# Cas2 minibinder: substitutions across a two-helix interface

The surface covered here is a patch of strands and adjoining loops on the CRISPR-associated endoribonuclease Cas2. It mixes greasy and aromatic side chains with charged ones of both signs, and it offers exposed backbone for hydrogen bonding. The binder is a 66-residue minibinder that lays two helices across this patch.

Target sequence: MFILISYDIPHDKRRSKIAKTLENFGKRVQYSVFECQLTDSQLADVRGRLTALVVPNEDSIRFYSLPKDAVTAMLILGHGVVTHDPSFYWTD

Starting binder sequence: SNLSPVAIILMILIRKYRREAKYSDDEAEVAYSKAKLEEYIRDFSAKGYISAREAAILLAELRRPQ

Predicted starting complex, target first:
């Protein structure tokens, strides 16, 4: 699965630890964005590791599943809320 | 405001890039990130995930002066 992982983590040390964790799964493509090619089990592993690190009222981590050939789902992972509906994205 | 889901994701990443680049002192990282976003826009347009119109909108936002 082709997945972009975007994070907004105000706390410097926690942000660094999240980035170091993501280096095991993919390549940094923006300051706070990683490009990953993941299996279902690797996605579950990265979700579990990041869930253990985030502070839900301060942090935001977003997973974008992008198509090779088709429209795909996107998830927002603030601790405790996960959706597959891209309708929570802003409009212009 | 009727961008396709893929175009919306790219716009989110472009807006994030612009916020991060504004306060970055790492010119090489900023240049790399911009080039990567241009690559995504062109690749997804070529694959038909976004329209030529959407690609033009995204490129314009990416290239807009800070």

Both the structures and the binding outcomes below come from computational prediction; nothing here has been measured.

In the starting model, helix 1 of the binder sets Ile9 against the target's Tyr64 and Leu66, while Lys16 forms a salt bridge with the target's Asp8. Helix 2 runs alongside: binder Ser33 and Lys36 meet the target around Val29 and Glu35, Tyr40 reaches the target's Leu4 and Glu35, and Phe44 rests on Leu66. Each design below changes the template, meaning the best design so far.

## 1. Leu13Ala and Lys16Asp

This design changes two helix 1 positions, Leu13Ala and Lys16Asp. Predicted binding is far weaker, and the template stays as it was. In the template, Leu13 packs against the target's Val33, and its backbone hydrogen-bonds to Gln30. Lys16 pairs with the target's Asp8 and hydrogen-bonds to the backbone of Tyr7. The model finds no reliable placement for the variant. A likely factor is charge, since Asp16 would put a negative group where a positive one met Asp8, but the two substitutions are not separated.

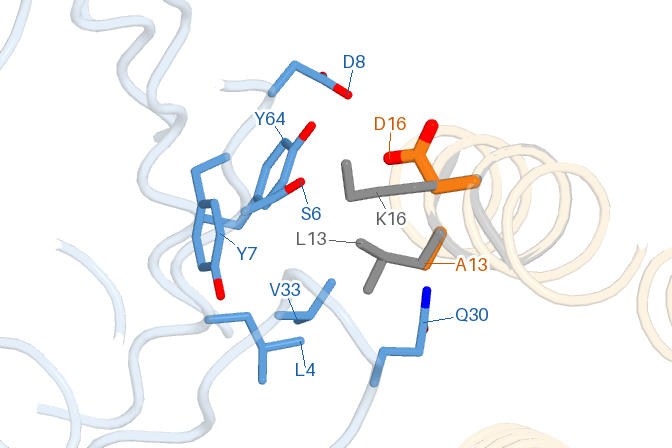
Leu13Ala and Lys16Asp, with old side chains gray, new ones orange and target residues blue, including Asp8, Gln30 and Val33. The close-ups each come from a single predicted structure, whose polar contacts are dashed; the text counts only contacts that most of the models share.

## 2. Ile12Leu and Tyr17Leu

Two more helix 1 residues change here, Ile12Leu and Tyr17Leu. The model rates this design less likely to bind, so neither is kept. Ile12 packs on the target's Tyr89, whereas Leu12 packs on Phe88 instead. Position 17 only grazes the target's Gln30, before and after. Binder Glu20 also ends up near the target's Asp8, and repulsion between these two negative groups may contribute.

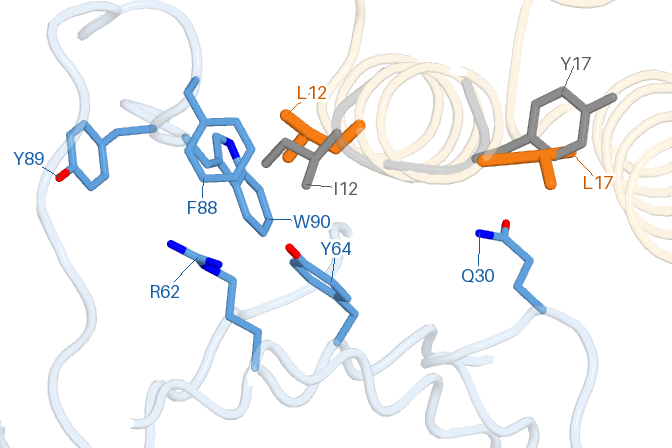
Ile12Leu and Tyr17Leu, shown with target residues including Gln30, Phe88 and Tyr89.

## 3. Ser1Arg

Ser1Arg lies in the loop at the start of the binder. Predicted binding is essentially unchanged, and the template keeps Ser1. Neither side chain holds a steady contact with the target, which probably explains why adding a positive charge here matters so little.

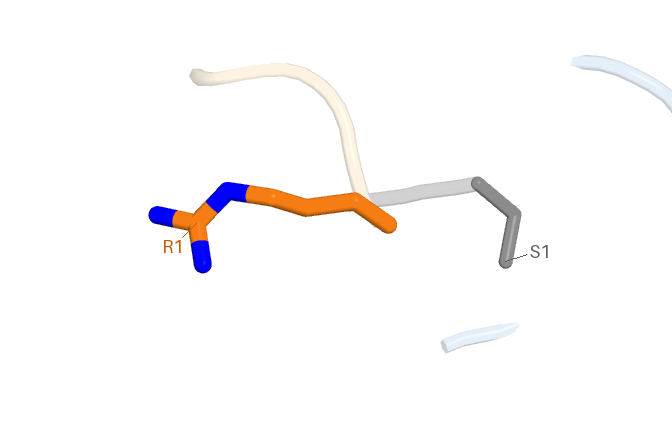
Ser1Arg at the start of the binder, with no target residue close enough to be drawn.

## 4. Met11Phe and Glu29Arg

This design pairs Met11Phe in helix 1 with Glu29Arg in helix 2. It comes out weaker by prediction, and the template is retained. Met11 has no steady target contact, and Phe11 gains only a slight one with the target's Trp90. Glu29 packs on the target's Tyr31, while Arg29 sits close to the target's Arg28. Repulsion between the two positive side chains is a plausible cost, though the pairing leaves each substitution's share unknown.

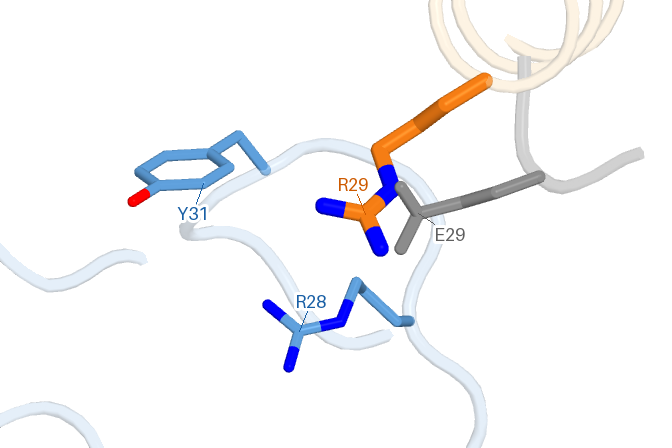
Glu29Arg in helix 2, with the target's Arg28 and Tyr31.

## 5. Leu37Met and Tyr40Phe

Both substitutions, Leu37Met and Tyr40Phe, are in helix 2. The design is much less likely to bind, by the model, and is not carried forward. Leu37 makes only light contact with the target's Gln30. Tyr40 does more, packing on the target's Leu4 and Glu35 and hydrogen-bonding to Glu35. The variant has no trustworthy modelled position, so its new contacts cannot be read. Phe40 lacks the hydroxyl needed for a side-chain hydrogen bond, which may matter, but this design cannot isolate it.

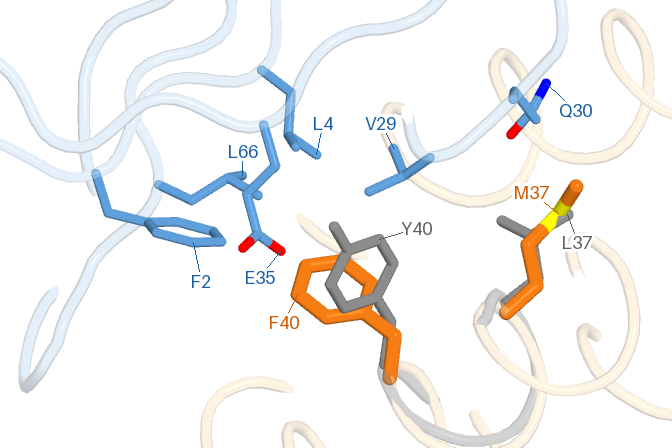
Leu37Met and Tyr40Phe laid onto the earlier pose, with target residues including Leu4, Gln30 and Glu35.

## 6. Glu29Asp and Leu37Ile

Glu29Asp and Leu37Ile again alter helix 2. Predicted binding drops sharply, and the template does not change. Glu29 had packed on the target's Tyr31 and Leu37 had lightly touched Gln30; the variant yields no dependable pose to compare. Asp29 keeps the charge but is shorter, so reduced reach is one possible reason. Leu37Ile could equally be involved.

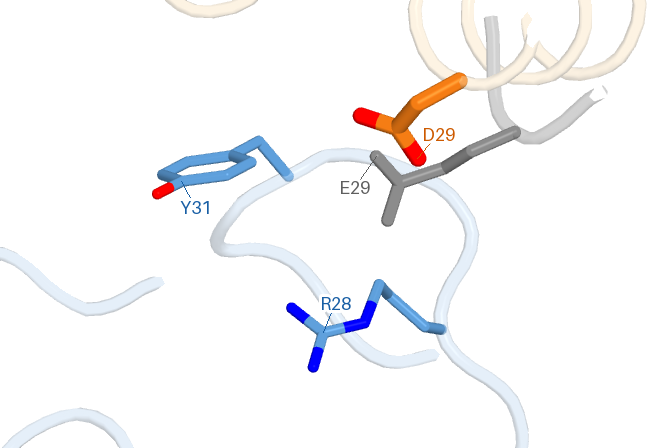
Glu29Asp in helix 2, with the target's Arg28 and Tyr31.

## 7. Glu29Gln and Lys47Ala

This design combines Glu29Gln and Lys47Ala, both in helix 2. Predicted binding is stronger, so both substitutions enter the template. Gln29 gives up the packing on the target's Tyr31 for light contacts with Arg28, Val29 and Gln30. Position 47 has no steady target contact with either residue. Elsewhere, binder Tyr40 now also packs on the target's Phe2. These modest changes do not clearly explain the gain, and nothing shows which substitution brings it.

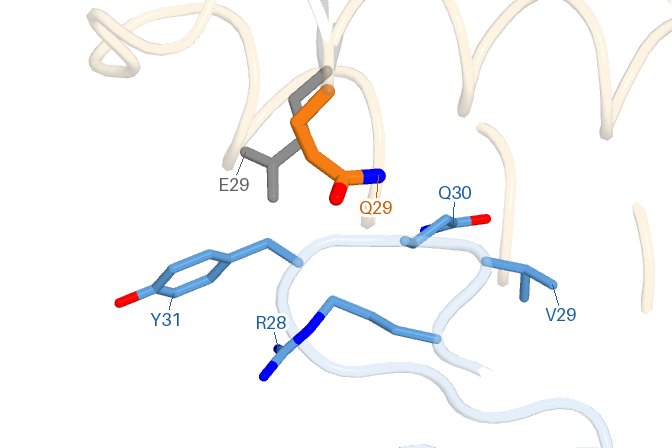
Glu29Gln in helix 2, with the target's Arg28, Val29, Gln30 and Tyr31.

## 8. Gln29Ile and Phe44Gly

Starting from the updated template, this design makes Gln29Ile and Phe44Gly in helix 2. It is predicted to bind far more weakly, and both are dropped. Ile29 actually packs more firmly, on the target's Arg28 and Gln30. Phe44, however, had packed on the target's Phe2 and Leu66, and Gly44 has no side chain to replace that contact. This loss is the likelier problem, although the two changes were made together.

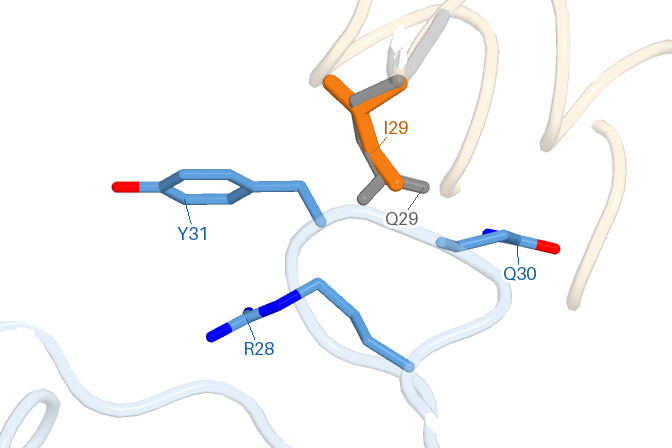
Gln29Ile in helix 2, with the target's Arg28, Gln30 and Tyr31.

## 9. Gln29Asn and Phe44Leu

The same two positions change to Gln29Asn and Phe44Leu. Again the model puts binding far below the template, which stands. Asn29 lightly touches the target's Tyr31. Leu44 leaves Phe2 and Leu66 and packs on the target's Met74, while the whole binder shifts and Tyr49 loses its packing on Lys68. Leucine is greasy but not aromatic, so it may be a poor stand-in for Phe44; the effect of Asn29 remains unresolved.

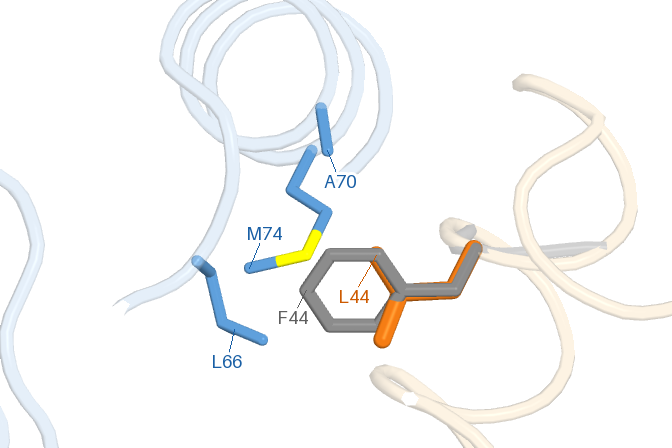
Phe44Leu in helix 2, with the target's Leu66, Ala70 and Met74.

## 10. Ile12Met

Ile12Met is a single substitution in helix 1. The design is far less likely to bind, by the model, and Ile12 stays. In this template Ile12 makes only a light contact with the target's Tyr64, and the Met12 variant gives no pose worth trusting. Both side chains are hydrophobic, and so slight a contact does not explain so large a predicted loss.

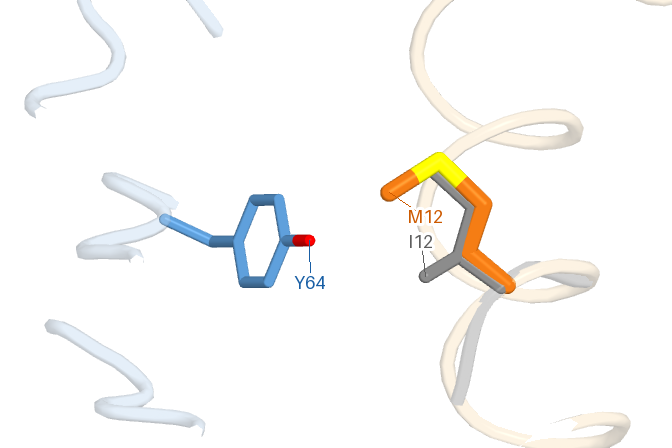
Ile12Met laid onto the earlier pose, with the target's Tyr64.

## 11. Lys36Arg

Lys36Arg swaps one positive residue for another in helix 2. Predicted binding is about level with the template, which keeps Lys36. Both side chains pack on the target's Val29 and form a salt bridge with Glu35. Binder Tyr32 also gains a hydrogen bond to the target's Lys27, without visible benefit to the predicted outcome. The shared positive charge probably accounts for the tie.

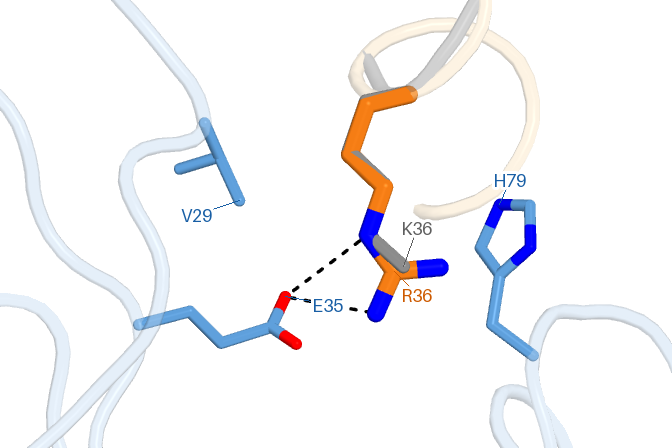
Lys36Arg in helix 2, with the target's Val29, Glu35 and His79.

## 12. Phe44Tyr

Phe44Tyr adds a hydroxyl to an aromatic residue in helix 2. By the model this design binds more strongly, and Tyr44 joins the template. Phe44 packs on the target's Phe2 and Leu66; Tyr44 packs on Leu66 and Pro67, and its side chain hydrogen-bonds to the backbone of Pro67. Tyr40's packing on Phe2 and Tyr49's on Lys68 are lost. The new polar contact, made while keeping an aromatic ring, plausibly outweighs them.

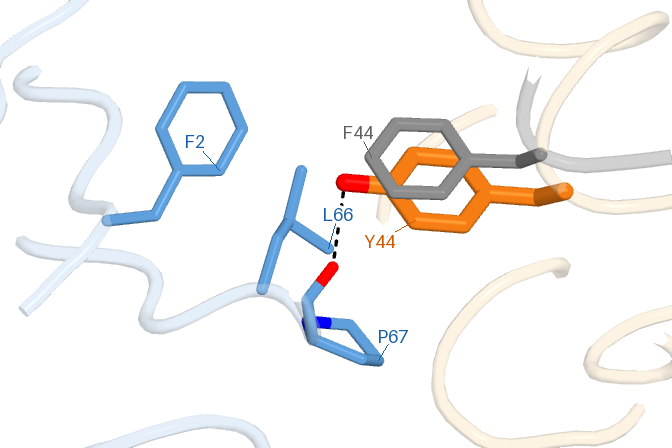
Phe44Tyr in helix 2, with the target's Phe2, Leu66 and Pro67.

## 13. Lys16Leu and Ser33Phe

This design joins Lys16Leu in helix 1 to Ser33Phe in helix 2. Predicted binding is far weaker, and neither is adopted. Lys16 bridges to the target's Asp8 and hydrogen-bonds to the backbone of Tyr7; Ser33 hydrogen-bonds to the backbone of Val29 and packs on Gln30. No reliable pose emerges for the variant. Both replacements are nonpolar and cannot make these side-chain polar contacts, a reasonable but unseparated explanation.

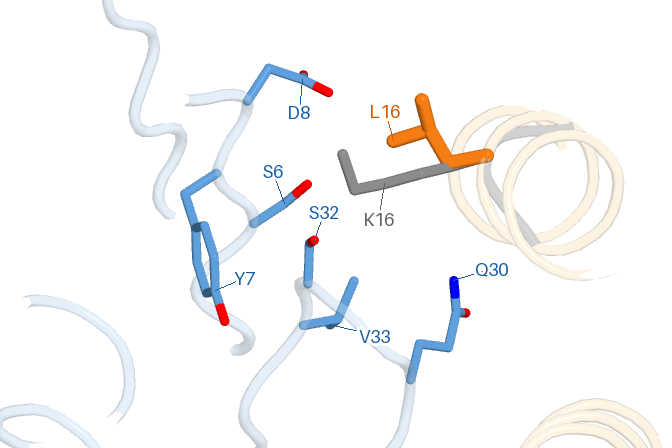
Lys16Leu laid onto the earlier pose, with target residues including Tyr7, Asp8 and Val33.

## 14. Tyr44Thr

Tyr44Thr tests the recently changed helix 2 position alone. The design falls far behind the template in predicted binding, so Tyr44 remains. Thr44 makes no steady contact with the target, losing the packing on Leu66 and Pro67 and the hydrogen bond to Pro67's backbone. The binder shifts, and Tyr40 regains packing on Phe2. Threonine keeps a hydroxyl but is small and not aromatic, which suggests that the hydroxyl alone is not enough.

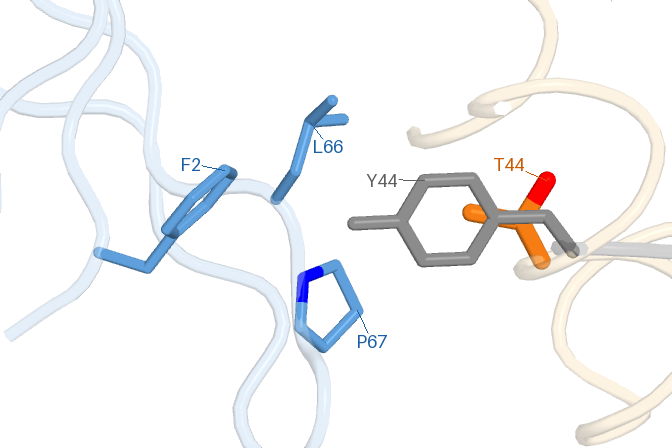
Tyr44Thr in helix 2, with the target's Phe2, Leu66 and Pro67.

## 15. Gln29Glu and Tyr49Asp

Gln29Glu restores the starting residue in helix 2, alongside Tyr49Asp in the loop after it. The model expects weaker binding, and the template holds. Glu29 packs on the target's Tyr31 once more, and Asp49 still packs on Pro67, as Tyr49 did. These contacts do not explain the decline, and the pair leaves its source open.

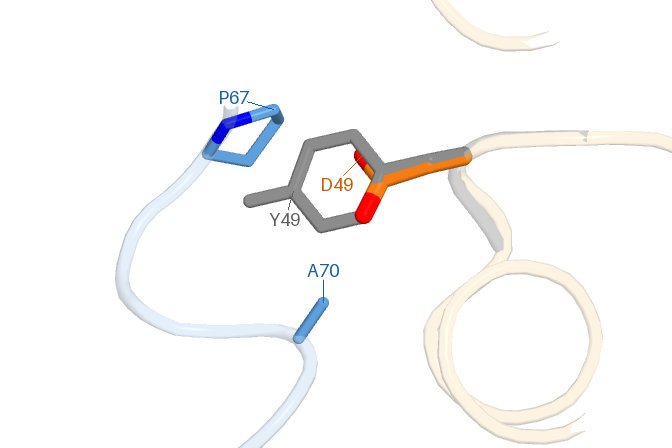
Tyr49Asp in the loop, with the target's Pro67 and Ala70.

## 16. Ile9Tyr

Ile9Tyr places a larger, aromatic side chain in helix 1. Predicted binding is much weaker, and Ile9 is kept. Ile9 packs on the target's Tyr64 and Leu66, while the Tyr9 variant has no confidently modelled position. The added bulk may not fit where isoleucine does.

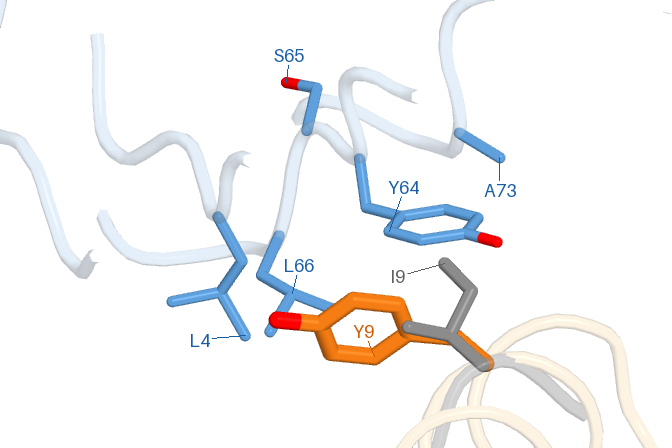
Ile9Tyr laid onto the earlier pose, with target residues including Tyr64 and Leu66.

## 17. Tyr40Phe

Tyr40Phe, seen earlier with a partner, is now made alone in helix 2. The design is far less likely to bind, by the model, and Tyr40 stays. Phe40 packs on the target's Phe2 and Leu4, but the hydrogen bond to Glu35 is gone and the binder shifts. Since greasy packing persists, the missing hydroxyl is the probable cause.

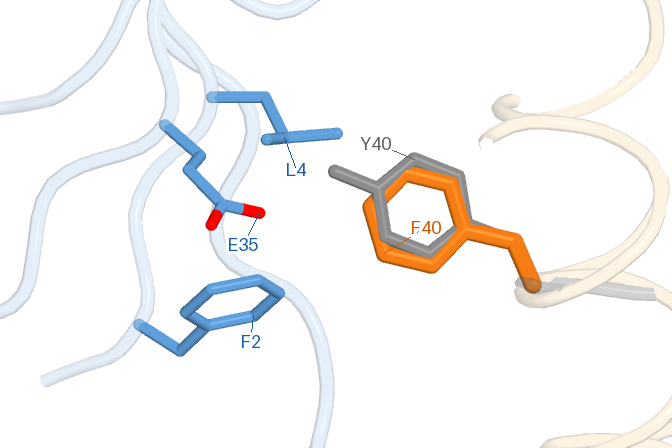
Tyr40Phe in helix 2, with the target's Phe2, Leu4 and Glu35.

## The final design

The best design is the template from design 12, carrying Glu29Gln, Phe44Tyr and Lys47Ala. Its predicted binding is far stronger than the starting design's, and its modelled interface is confident.

Final binder sequence: SNLSPVAIILMILIRKYRREAKYSDDEAQVAYSKAKLEEYIRDYSAAGYISAREAAILLAELRRPQ

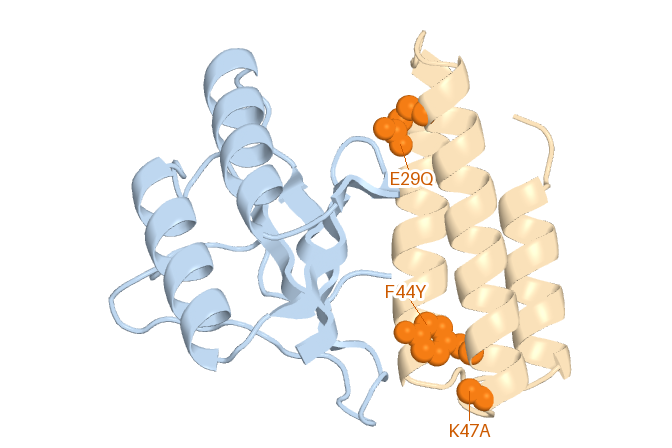
The whole final complex, with the target pale blue, the binder pale orange and the side chains that differ from the start shown as orange spheres.

## What this target wants from a binder

The predictions favor an aromatic side chain with a hydroxyl at binder positions 40 and 44. Tyr40 answers the target's Glu35 beside greasy Leu4, and Tyr44 covers Leu66 while bonding to the backbone of Pro67. Removing the hydroxyl at 40, or shrinking 44 to threonine, is predicted to be very costly.

On helix 1, they favor isoleucine at 9 and 12, with tyrosine at 9 and methionine at 12 both best avoided. Lysine at 16 suits the target's Asp8; aspartate and leucine both fared badly there, though always with a partner change. Position 36 needs a positive charge facing Glu35, and lysine and arginine serve about equally.

Glutamine at 29 belongs to the best design, but every test there came with another substitution, so that preference is tentative. Small Ser33 likewise looks worth keeping on its contacts, without a test of its own. Position 1, away from the target, appears free to vary.